# Designing a minibinder against nucleoside 2-deoxyribosyltransferase

The target is nucleoside 2-deoxyribosyltransferase from the Pseudomonas syringae group.

Target sequence: MTLGRTPHETAQQIYSMNVAMIHRCAAVLVNLNVFRGLEPDSGSAFEVGMAVALNKPVWAYFEPVTSLRELVSHDEHGFDRDGFMVEDFDLPRNLMLACSWAGTSSTVELGAEALARYLNGLKVMPGE

Starting binder sequence: MRRLYSRSGAIRLRDPSSAEELRAEIREAMRRLGSVSSDEPIMAILPVELEGWRIEFHIEYYPETNEVFINGYAERLD

Predicted starting complex, target first:
Amino acid sequence: MTLGRTPHETAQQIYSMNVAMIHRCAAVLVNLNVFRGLEPDSGSAFEVGMAVALNKPVWAYFEPVTSLRELVSHDEHGFDRDGFMVEDFDLPRNLMLACSWAGTSSTVELGAEALARYLNGLKVMPGE
Amino acid sequence: MRRLYSRSGAIRLRDPSSAEELRAEIREAMRRLGSVSSDEPIMAILPVELEGWRIEFHIEYYPETNEVFINGYAERLD
């Protein structure tokens, strides 16, 4: 339907295409740099969750690779400027993301190389 | 989101220079995106082949904030 498509229908098409892409792929390489504030992109976080649920490796890229306590300004009690506790798990991103990825790289190009090597290592491992 | 640029064929990257080659291709895609006057996000799709994998990069440009956002999706070539 190329004529008369509403903005909502366009969004649904984009959503469906992205979901189909995740179903077809073997793995995702996801940008988890801070985007529009202090958090990674929410759409990317959704895709991480979906890939993990489908048992597909997630490779993340972001910089700097520092803990959330080093990345996010907070007071002496660990609260940010809005009064929310900054996670203190020695993880560079929200625990749901950081506990789910297969590995990380600092840039997208290094991530591509690392992901390809990771996936090829899985093909060589026992039970491949 | 509007698709502005998409390569018709995948770029074969060679190990060990693949990161440098990929960086160059991404810079070119970004240059094309940045030369377009748009008040809506625009996207380039850049498929590459690397070490037996096809990785399709979705490169998004957000003109209001001058931000570039890239995710990739890997499929086995065979």
């Amino acid at each position: 339907m190329t004529l008369g498509r509403t903005p909502h229908e366009t969004a649904q098409q984009i959503y469906s295409m992205n979901v189909a892409m995740i179903h077809r792929c073997a793995a995702v390489l996801v940008n988890l740099n801070v985007f529009r504030g202090l958090e990674p992109d929410s759409g990317s976080a959704f895709e991480v969750g979906m890939a993990v649920a489908l048992n597909k490796p997630v490779w993340a890229y972001f910089e700097p690779v520092t803990s959330l306590r080093e990345l996010v300004s907070h007071d002496e009690h660990g609260f940010d400027r809005d009064g929310f506790m900054v996670e203190d798990f020695d993880l560079p991103r929200n625990l749901m993301l950081a506990c789910s990825w297969a590995g990380t790289s600092s840039t997208v190009e290094l991530g591509a190389e690392a992901l390809a090597r990771y996936l090829n290592g899985l093909k060589v491992m026992p039970g491949e | 989101m509007r698709r502005l640029y998409s390569r018709s064929g995948a770029i074969r990257l060679r190990d060990p220079s693949s990161a440098e080659e990929l960086r160059a291709e991404i810079r070119e895609a970004m240059r094309r995106l940045g030369s377009v006057s748009s008040d809506e996000p625009i996207m380039a799709i850049l498929p590459v082949e690397l070490e037996g994998w096809r990785i399709e990069f979705h490169i998004e440009y957000y003109p209001e904030t001058n931000e570039v956002f890239i995710n990739g999706y890997a499929e086995r070539l065979d």

However plausible they look, all the structures and binding effects here are computed predictions, not measurements.

## Round 1

What do E21R and F69L do to the starting binder? Together they are predicted to be neutral, so the parent, meaning the best design so far, stays unchanged. Binder position 21, in the helix, makes no lasting target contact with either charge. On the third strand, Leu69 lies against the target's Asn31, Phe35 and Asp41 just as Phe69 does, suggesting that an aromatic ring is unnecessary there.

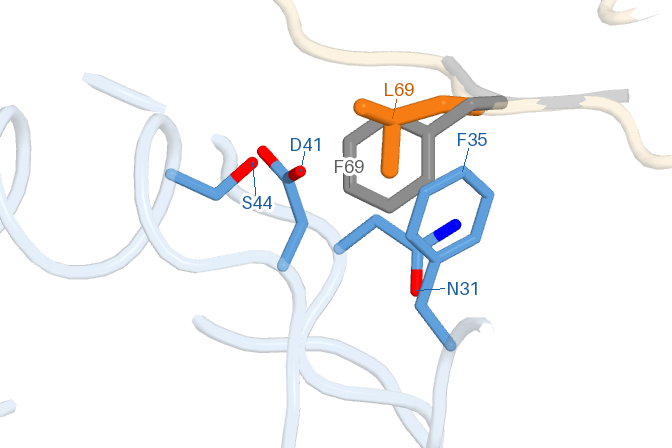
Close-up of F69L with target Asn31, Phe35, Asp41 and Ser44, showing the old side chain in gray, the new one in orange and target residues in blue. In every panel, a dashed line is a polar contact in that particular model; the text goes by what most predictions agree on, which may be fewer bonds.

## Round 2

How does the binder fare with S18K, I26R, W53F and Y62A? The set is predicted to be strongly deleterious and is dropped. No reliable binding arrangement emerges, so only the parent's contacts offer clues. Its Trp53, on the second strand, rests on target Ala26, Ala116 and Leu119 and hydrogen-bonds to Asn120. Phenylalanine is smaller and lacks the ring NH for that bond. Arg26 would also bring a charge near the target's nonpolar Val108.

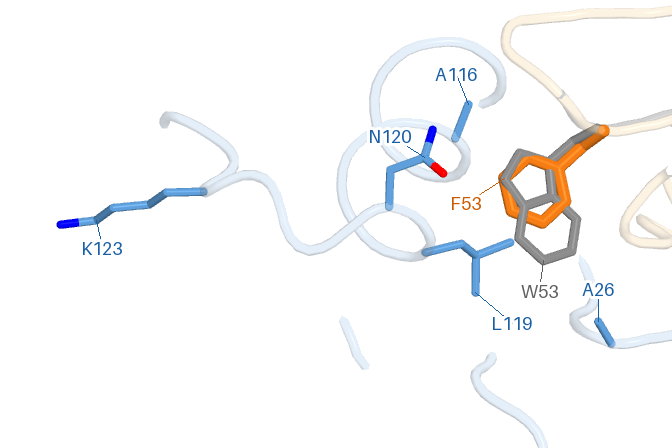
Close-up of W53F with target Ala26, Ala116, Leu119, Asn120 and Lys123.

## Round 3

What follows from W53S, F57W, F69V and A74I? This variant ranks far lower and is discarded, with no dependable placement on the target. Serine removes the broad nonpolar face of binder Trp53. Tryptophan may crowd the site where binder Phe57 meets target Leu29 and Val108. A branched Ile74 might likewise disturb the backbone hydrogen bonds from binder Ala74 to target Ala26 and Ala27. These possible causes cannot be separated.

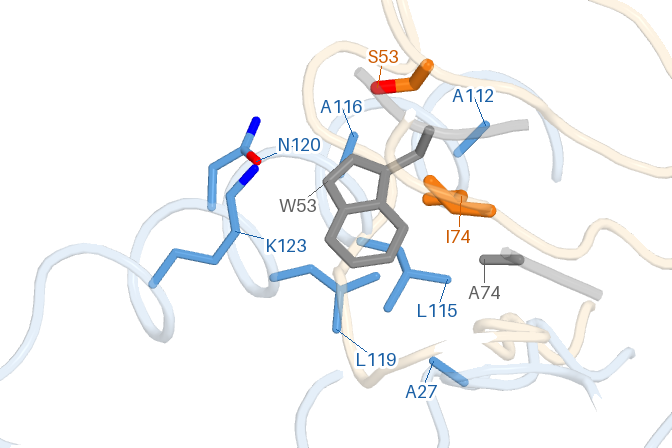
Close-up of A74I and W53S, with the variant laid onto the parent's pose, near target Ala27, Ala116, Leu119 and Asn120.

## Round 4

Where do R23M, Y62K, N71W and Y73F take the design? They are expected to hurt badly, and the parent stays. The modelled complex is too uncertain to inspect. In the parent, Arg23 forms a salt bridge with target Glu109, which methionine cannot make. Binder Asn71 hydrogen-bonds to target Ser44 and the Asn31 backbone, a polar fit that bulky tryptophan is unlikely to reproduce. Y73F also removes the hydroxyl that bonds to target Glu47.

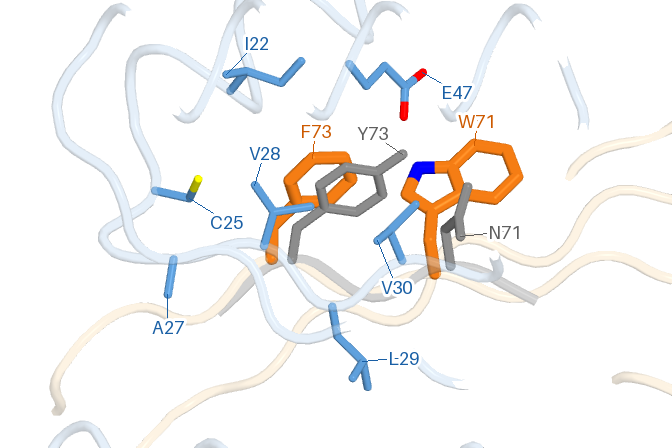
Close-up of Y73F and N71W with target Ile22, Cys25, Val28, Val30 and Glu47.

## Round 5

What is the effect of pairing E67M with G72L? The pair is predicted to destabilize the complex severely and is rejected. No convincing docked structure results. Methionine gives up the salt bridge from binder Glu67 to target Arg36. Binder Gly72 pairs backbone to backbone with target Leu29, as neighbouring strands do in a sheet, and a leucine side chain may simply not fit there.

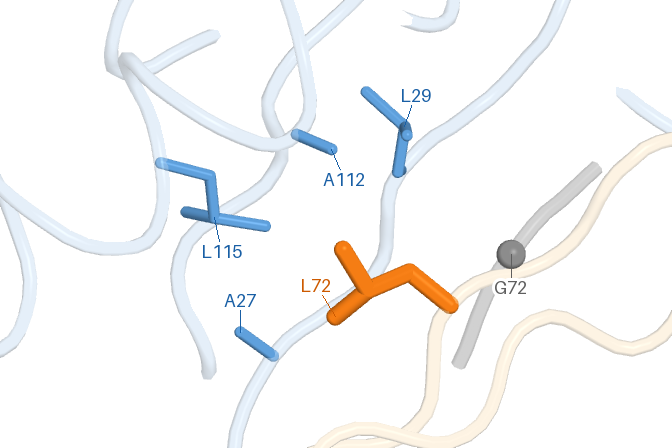
Close-up of G72L with target Ala27, Leu29, Ala112 and Leu115.

## Round 6

And if G72L comes with P16V, E56V and E67W? This combination is also predicted to be highly damaging and is dropped. Again the binder finds no trustworthy position. The parent's Pro16 and Glu56 only graze the target, making them weaker suspects. Crowding at binder position 72 would explain both this round and the previous one, although both also replace Glu67.

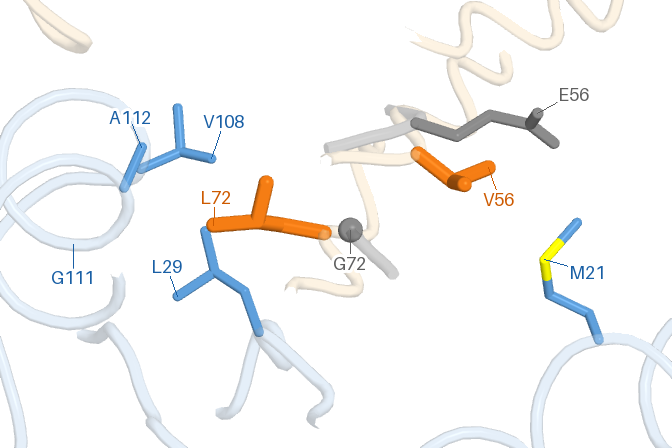
Close-up of G72L and E56V, with the variant laid onto the parent's pose, near target Met21, Leu29, Val108 and Ala112.

## Round 7

What comes of L50I and E67R? They are predicted to be tolerated, without displacing the parent. On the first strand, binder Ile50 keeps leucine's contact with Ala112 and Ala116 in a target helix but loses Glu113. Binder Arg67 gives up both target Phe35 and the salt bridge to Arg36. That bridge therefore seems dispensable, which points toward G72L as the trouble in rounds 5 and 6.

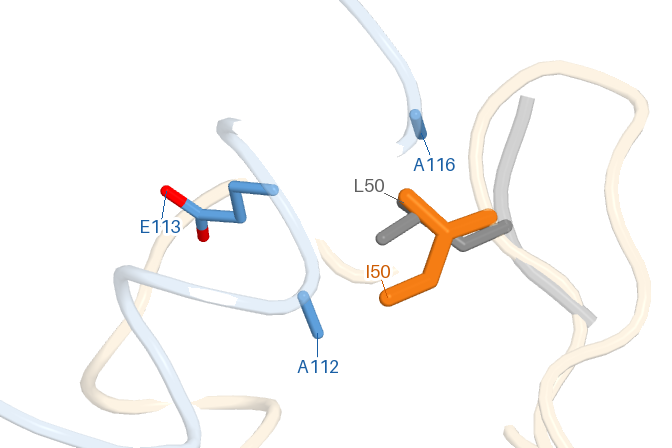
Close-up of L50I with target Ala112, Glu113 and Ala116.

## Round 8

How do the shorter residues of E67D and N71G perform? The variant ranks lower and is set aside. Binder Asp67 still touches target Phe35 but has no salt bridge to Arg36. Gly71 loses asparagine's contact with target Val30 and its hydrogen bonds to Asn31 and Ser44, while binder Phe57 slips off target Leu29. Since round 7 tolerates losing the bridge, the missing Asn71 side chain is the likelier cause.

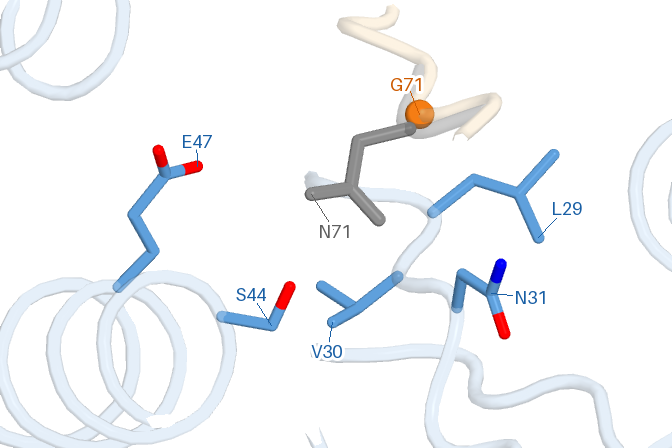
Close-up of N71G with target Leu29, Val30, Asn31, Ser44 and Glu47.

## Round 9

What happens when S17N, F69L and Y73F are combined? They are predicted to be beneficial, and this variant becomes the parent. Binder Phe73 loses tyrosine's hydrogen bond to target Glu47 but adds Ile22 and Cys25 to its contacts with Met21 and Val28. This largely nonpolar patch may suit a ring without a hydroxyl. Binder Asn17 has no stable target contact, and Leu69 keeps target Asn31 and Asp41 while leaving Phe35. Y73F is thus the most plausible contributor, though it is not tested alone.

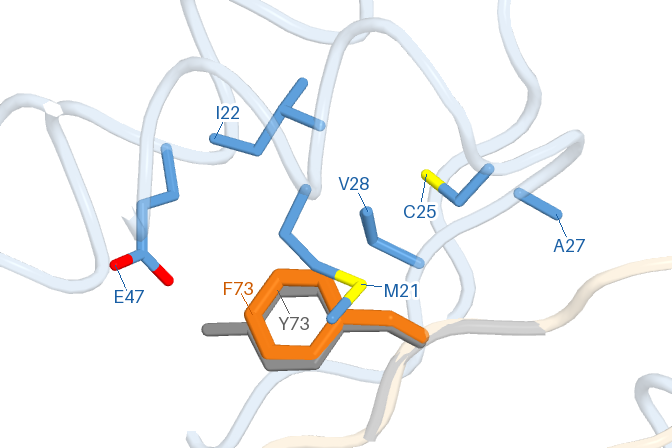
Close-up of Y73F with target Met21, Ile22, Cys25, Val28 and Glu47.

## Round 10

How does the new parent respond to E51Y and Y62L? The substitutions are predicted to be deleterious and are not kept. In a binder loop, Tyr51 retains the backbone hydrogen bond to target Asn120, adds contact with Glu113, Ala116 and Arg117, and hydrogen-bonds to Arg117. Binder Leu62 keeps target Phe35 but loses tyrosine's contact with Arg36. That loss may matter, but the contacts do not clearly explain the decline.

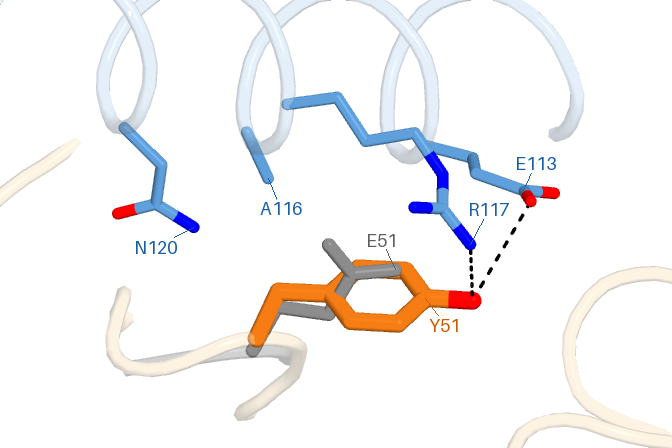
Close-up of E51Y with target Glu113, Ala116, Arg117 and Asn120.

## Round 11

What do S18T, A19G, H58Y and F73W bring? The variant ranks much lower and is discarded. Binder Trp73 keeps phenylalanine's contacts, reaches target Asn18 and hydrogen-bonds to Glu47, while binder Tyr58 meets target Met17. In the binder helix, however, positions 18 and 19 lose their hydrogen bonds to target Glu113, and Arg23 loses its salt bridge to Glu109. Glycine tends to weaken helices, so a loosened helix may outweigh the added contacts.

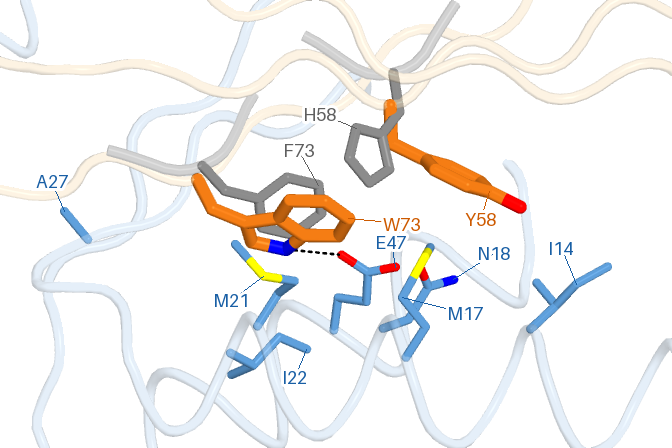
Close-up of F73W and H58Y with target Met17, Asn18, Met21, Ile22 and Glu47.

## Round 12

What results from L22I and L50W? They are expected to hurt, so the parent stands. In the binder helix, Ile22 keeps target Glu109 and gains Ala112. Binder Trp50, though larger than leucine, holds only target Ala116, losing Ala112 and Glu113. Binder Phe57 also trades target Leu29 for Ala112. The rigid tryptophan ring may fit poorly along this stretch of target helix.

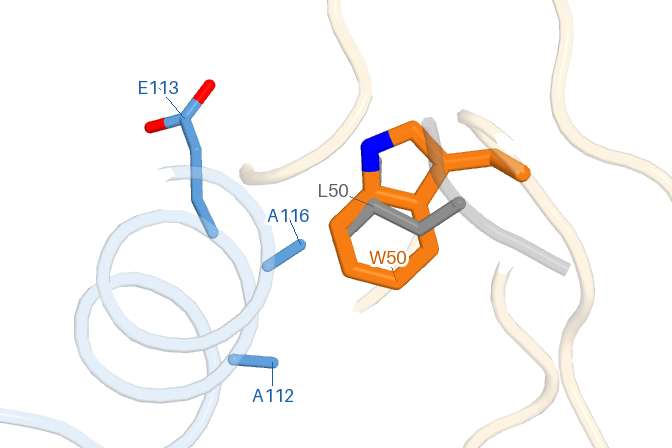
Close-up of L50W with target Ala112, Glu113 and Ala116.

## Round 13

How do W53L, E67N, N71I and E75M play out? They are predicted to be very damaging and are rejected. No credible bound arrangement is found. Leu53 and Ile71 cannot make the side-chain hydrogen bonds that the parent forms with target Asn120, Asn31 and Ser44. Met75 also forfeits a salt bridge to target Arg24. Any of these losses could contribute.

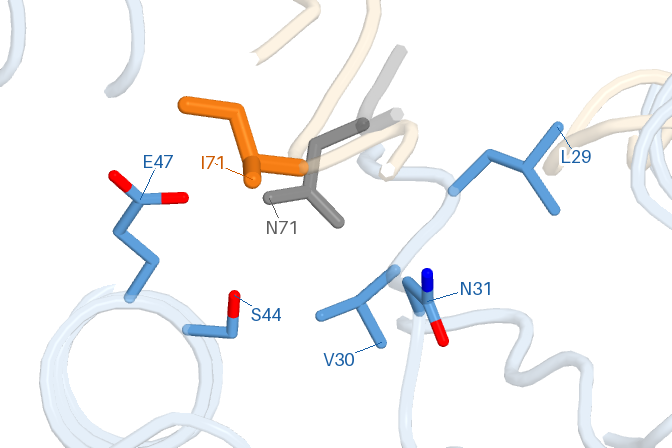
Close-up of N71I, with the variant laid onto the parent's pose, near target Val30, Asn31, Ser44 and Glu47.

## Round 14

What about A19S, W53F, L69M and G72P? The set is predicted to destabilize the complex greatly and is dropped. The binder docks differently, and none of these positions keeps a steady hold on the target. Proline lacks a backbone NH and distorts strands, so Pro72 probably disrupts pairing with target Leu29. The loss of binder Trp53 is another candidate.

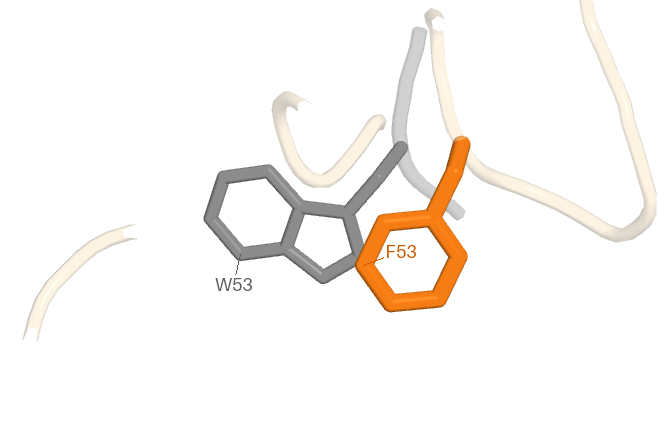
Close-up of W53F, with the parent laid onto the variant's pose and no target residue near enough to draw.

## Round 15

Do A19K, E51Q and I55L change the prediction? They are predicted to be neutral, and the parent remains. Binder Gln51 adds a hydrogen bond to target Glu113 and contact with Ala116. Binder Lys19 lies against target Leu110 and Glu113, but the helix's hydrogen bonds to Glu113 disappear. Binder Leu55 leaves target Ala112, which binder Phe57 picks up. The gains and losses may roughly cancel.

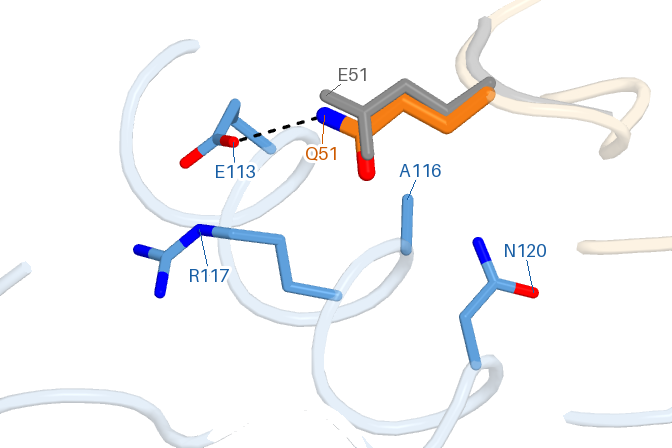
Close-up of E51Q with target Glu113, Ala116, Arg117 and Asn120.

## Round 16

Where do L50M and E51L lead? The pair is predicted to be advantageous and is carried forward as the new parent. Binder Leu51 keeps the backbone bond to target Asn120 and covers Glu113 and Ala116, while Met50 retains Ala112 and Glu113. Binder Ile26 and Phe57 gain contact with target Val108 and Ala112, respectively, although Ser18 and Ala19 lose their hydrogen bonds to Glu113.

Better nonpolar coverage and removal of a negative charge near target Glu113 may both help. Charge removal is unlikely to be the whole story, since the Tyr51 and Gln51 variants bring no predicted gain.

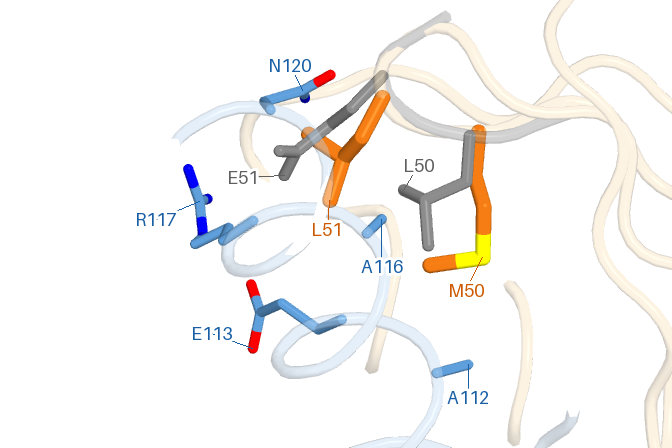
Close-up of E51L and L50M with target Ala112, Glu113, Ala116, Arg117 and Asn120.

## Round 17

How does this parent take S18V, G34A, M50F and R76P? The variant ranks lower and is not kept. It sits differently on the target, with Phe50 losing methionine's contacts to target Ala112 and Glu113. Pro76 removes a positive charge near target Lys123 but may distort the binder's third strand. The result echoes round 12, hinting that aromatic rings fit binder position 50 poorly.

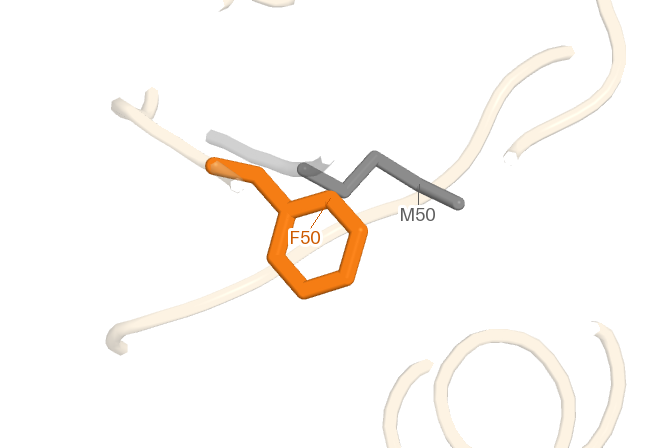
Close-up of M50F, with the parent laid onto the variant's pose and no target residue near enough to draw.

## Round 18

What do I11V, E67R and E75R amount to? They are predicted to be tolerated, leaving the parent in place. Binder Arg67 exchanges the salt bridge to target Arg36 for hydrogen bonds to the backbone of Val34 and Phe35. Binder Arg75 loses the bridge to target Arg24 and contact with Cys25, perhaps offsetting any gain. Position 11, in a binder loop, makes no persistent contact either way.

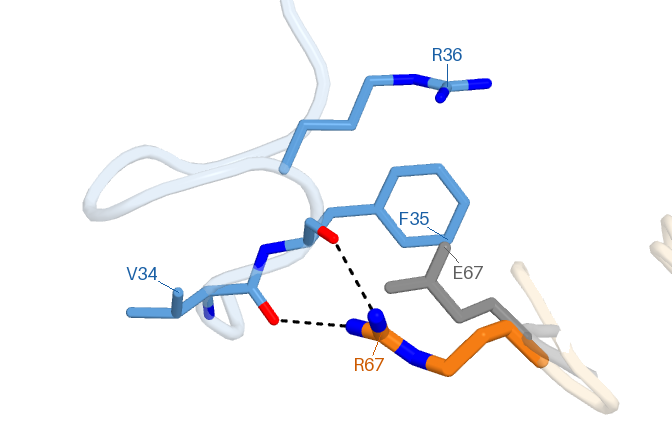
Close-up of E67R with target Val34, Phe35 and Arg36.

## Round 19

What happens when E67R accompanies L4I, S18A and M43R? This variant ranks higher and replaces the parent. Binder Arg67 again rests on target Phe35 and hydrogen-bonds to that loop's backbone, this time with binder Glu75 retained. On the first strand, Arg43 newly reaches target Ile14, probably through the nonpolar part of its long side chain. Binder Ile4 and Ala18 make no lasting target contact, though alanine may steady the helix. No single substitution can be credited.

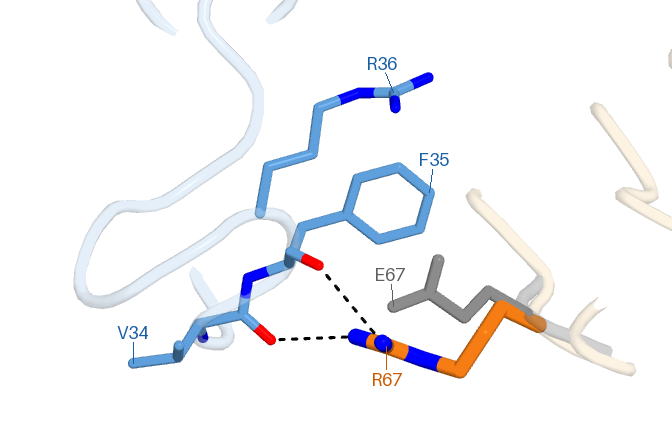
Close-up of E67R with target Val34, Phe35 and Arg36.

## What this target wants from a binder

The best design overall comes from round 19. It carries L4I, S17N, S18A, M43R, L50M, E51L, E67R, F69L and Y73F, and it ranks far higher than the start, with a confidently predicted interface.

Final binder sequence: MRRIYSRSGAIRLRDPNAAEELRAEIREAMRRLGSVSSDEPIRAILPVEMLGWRIEFHIEYYPETNRVLINGFAERLD

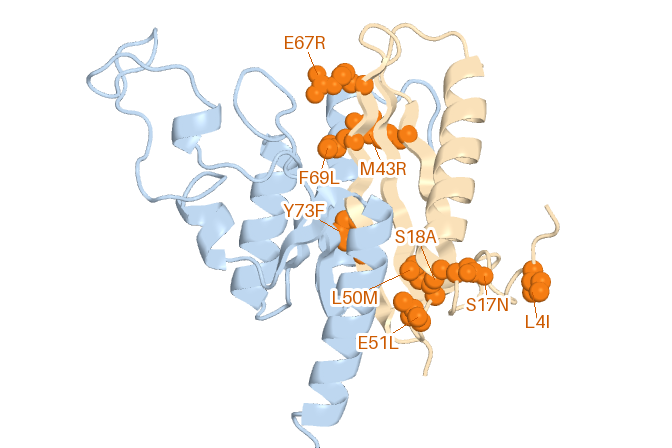
The whole final complex, with the target in pale blue, the binder in pale orange and side chains that differ from the start as orange spheres.

The predictions favor a binder strand that pairs with the target's strand from Ala26 to Leu29. In the binder, that means keeping Gly72 and Ala74 small, with Asn71 hydrogen-bonding to target Asn31 and Ser44. Phenylalanine at binder position 73 appears to suit the patch formed by target Met21, Ile22, Cys25 and Val28.

Along the target helix from Val108 to Asn120, the predictions favor mostly nonpolar cover from binder Leu22, Ile26, Met50, Leu51, Phe57 and Trp53. Tryptophan supplies both a broad face and a hydrogen bond to target Asn120, while binder Arg23 meets target Glu109 with the opposite charge. Near the target's Phe35 loop, binder Tyr62 provides packing, position 69 accepts leucine or phenylalanine, and position 67 accepts glutamate or arginine.

The predictions disfavor variants that replace binder Trp53, Asn71 or Gly72, put aromatic rings at position 50, or introduce glycine at helix position 19. Because these substitutions always come with others, each warning is an inference. Extra contacts alone do not ensure a better prediction, so the favored designs preserve the strand pairing and refine the fit around it.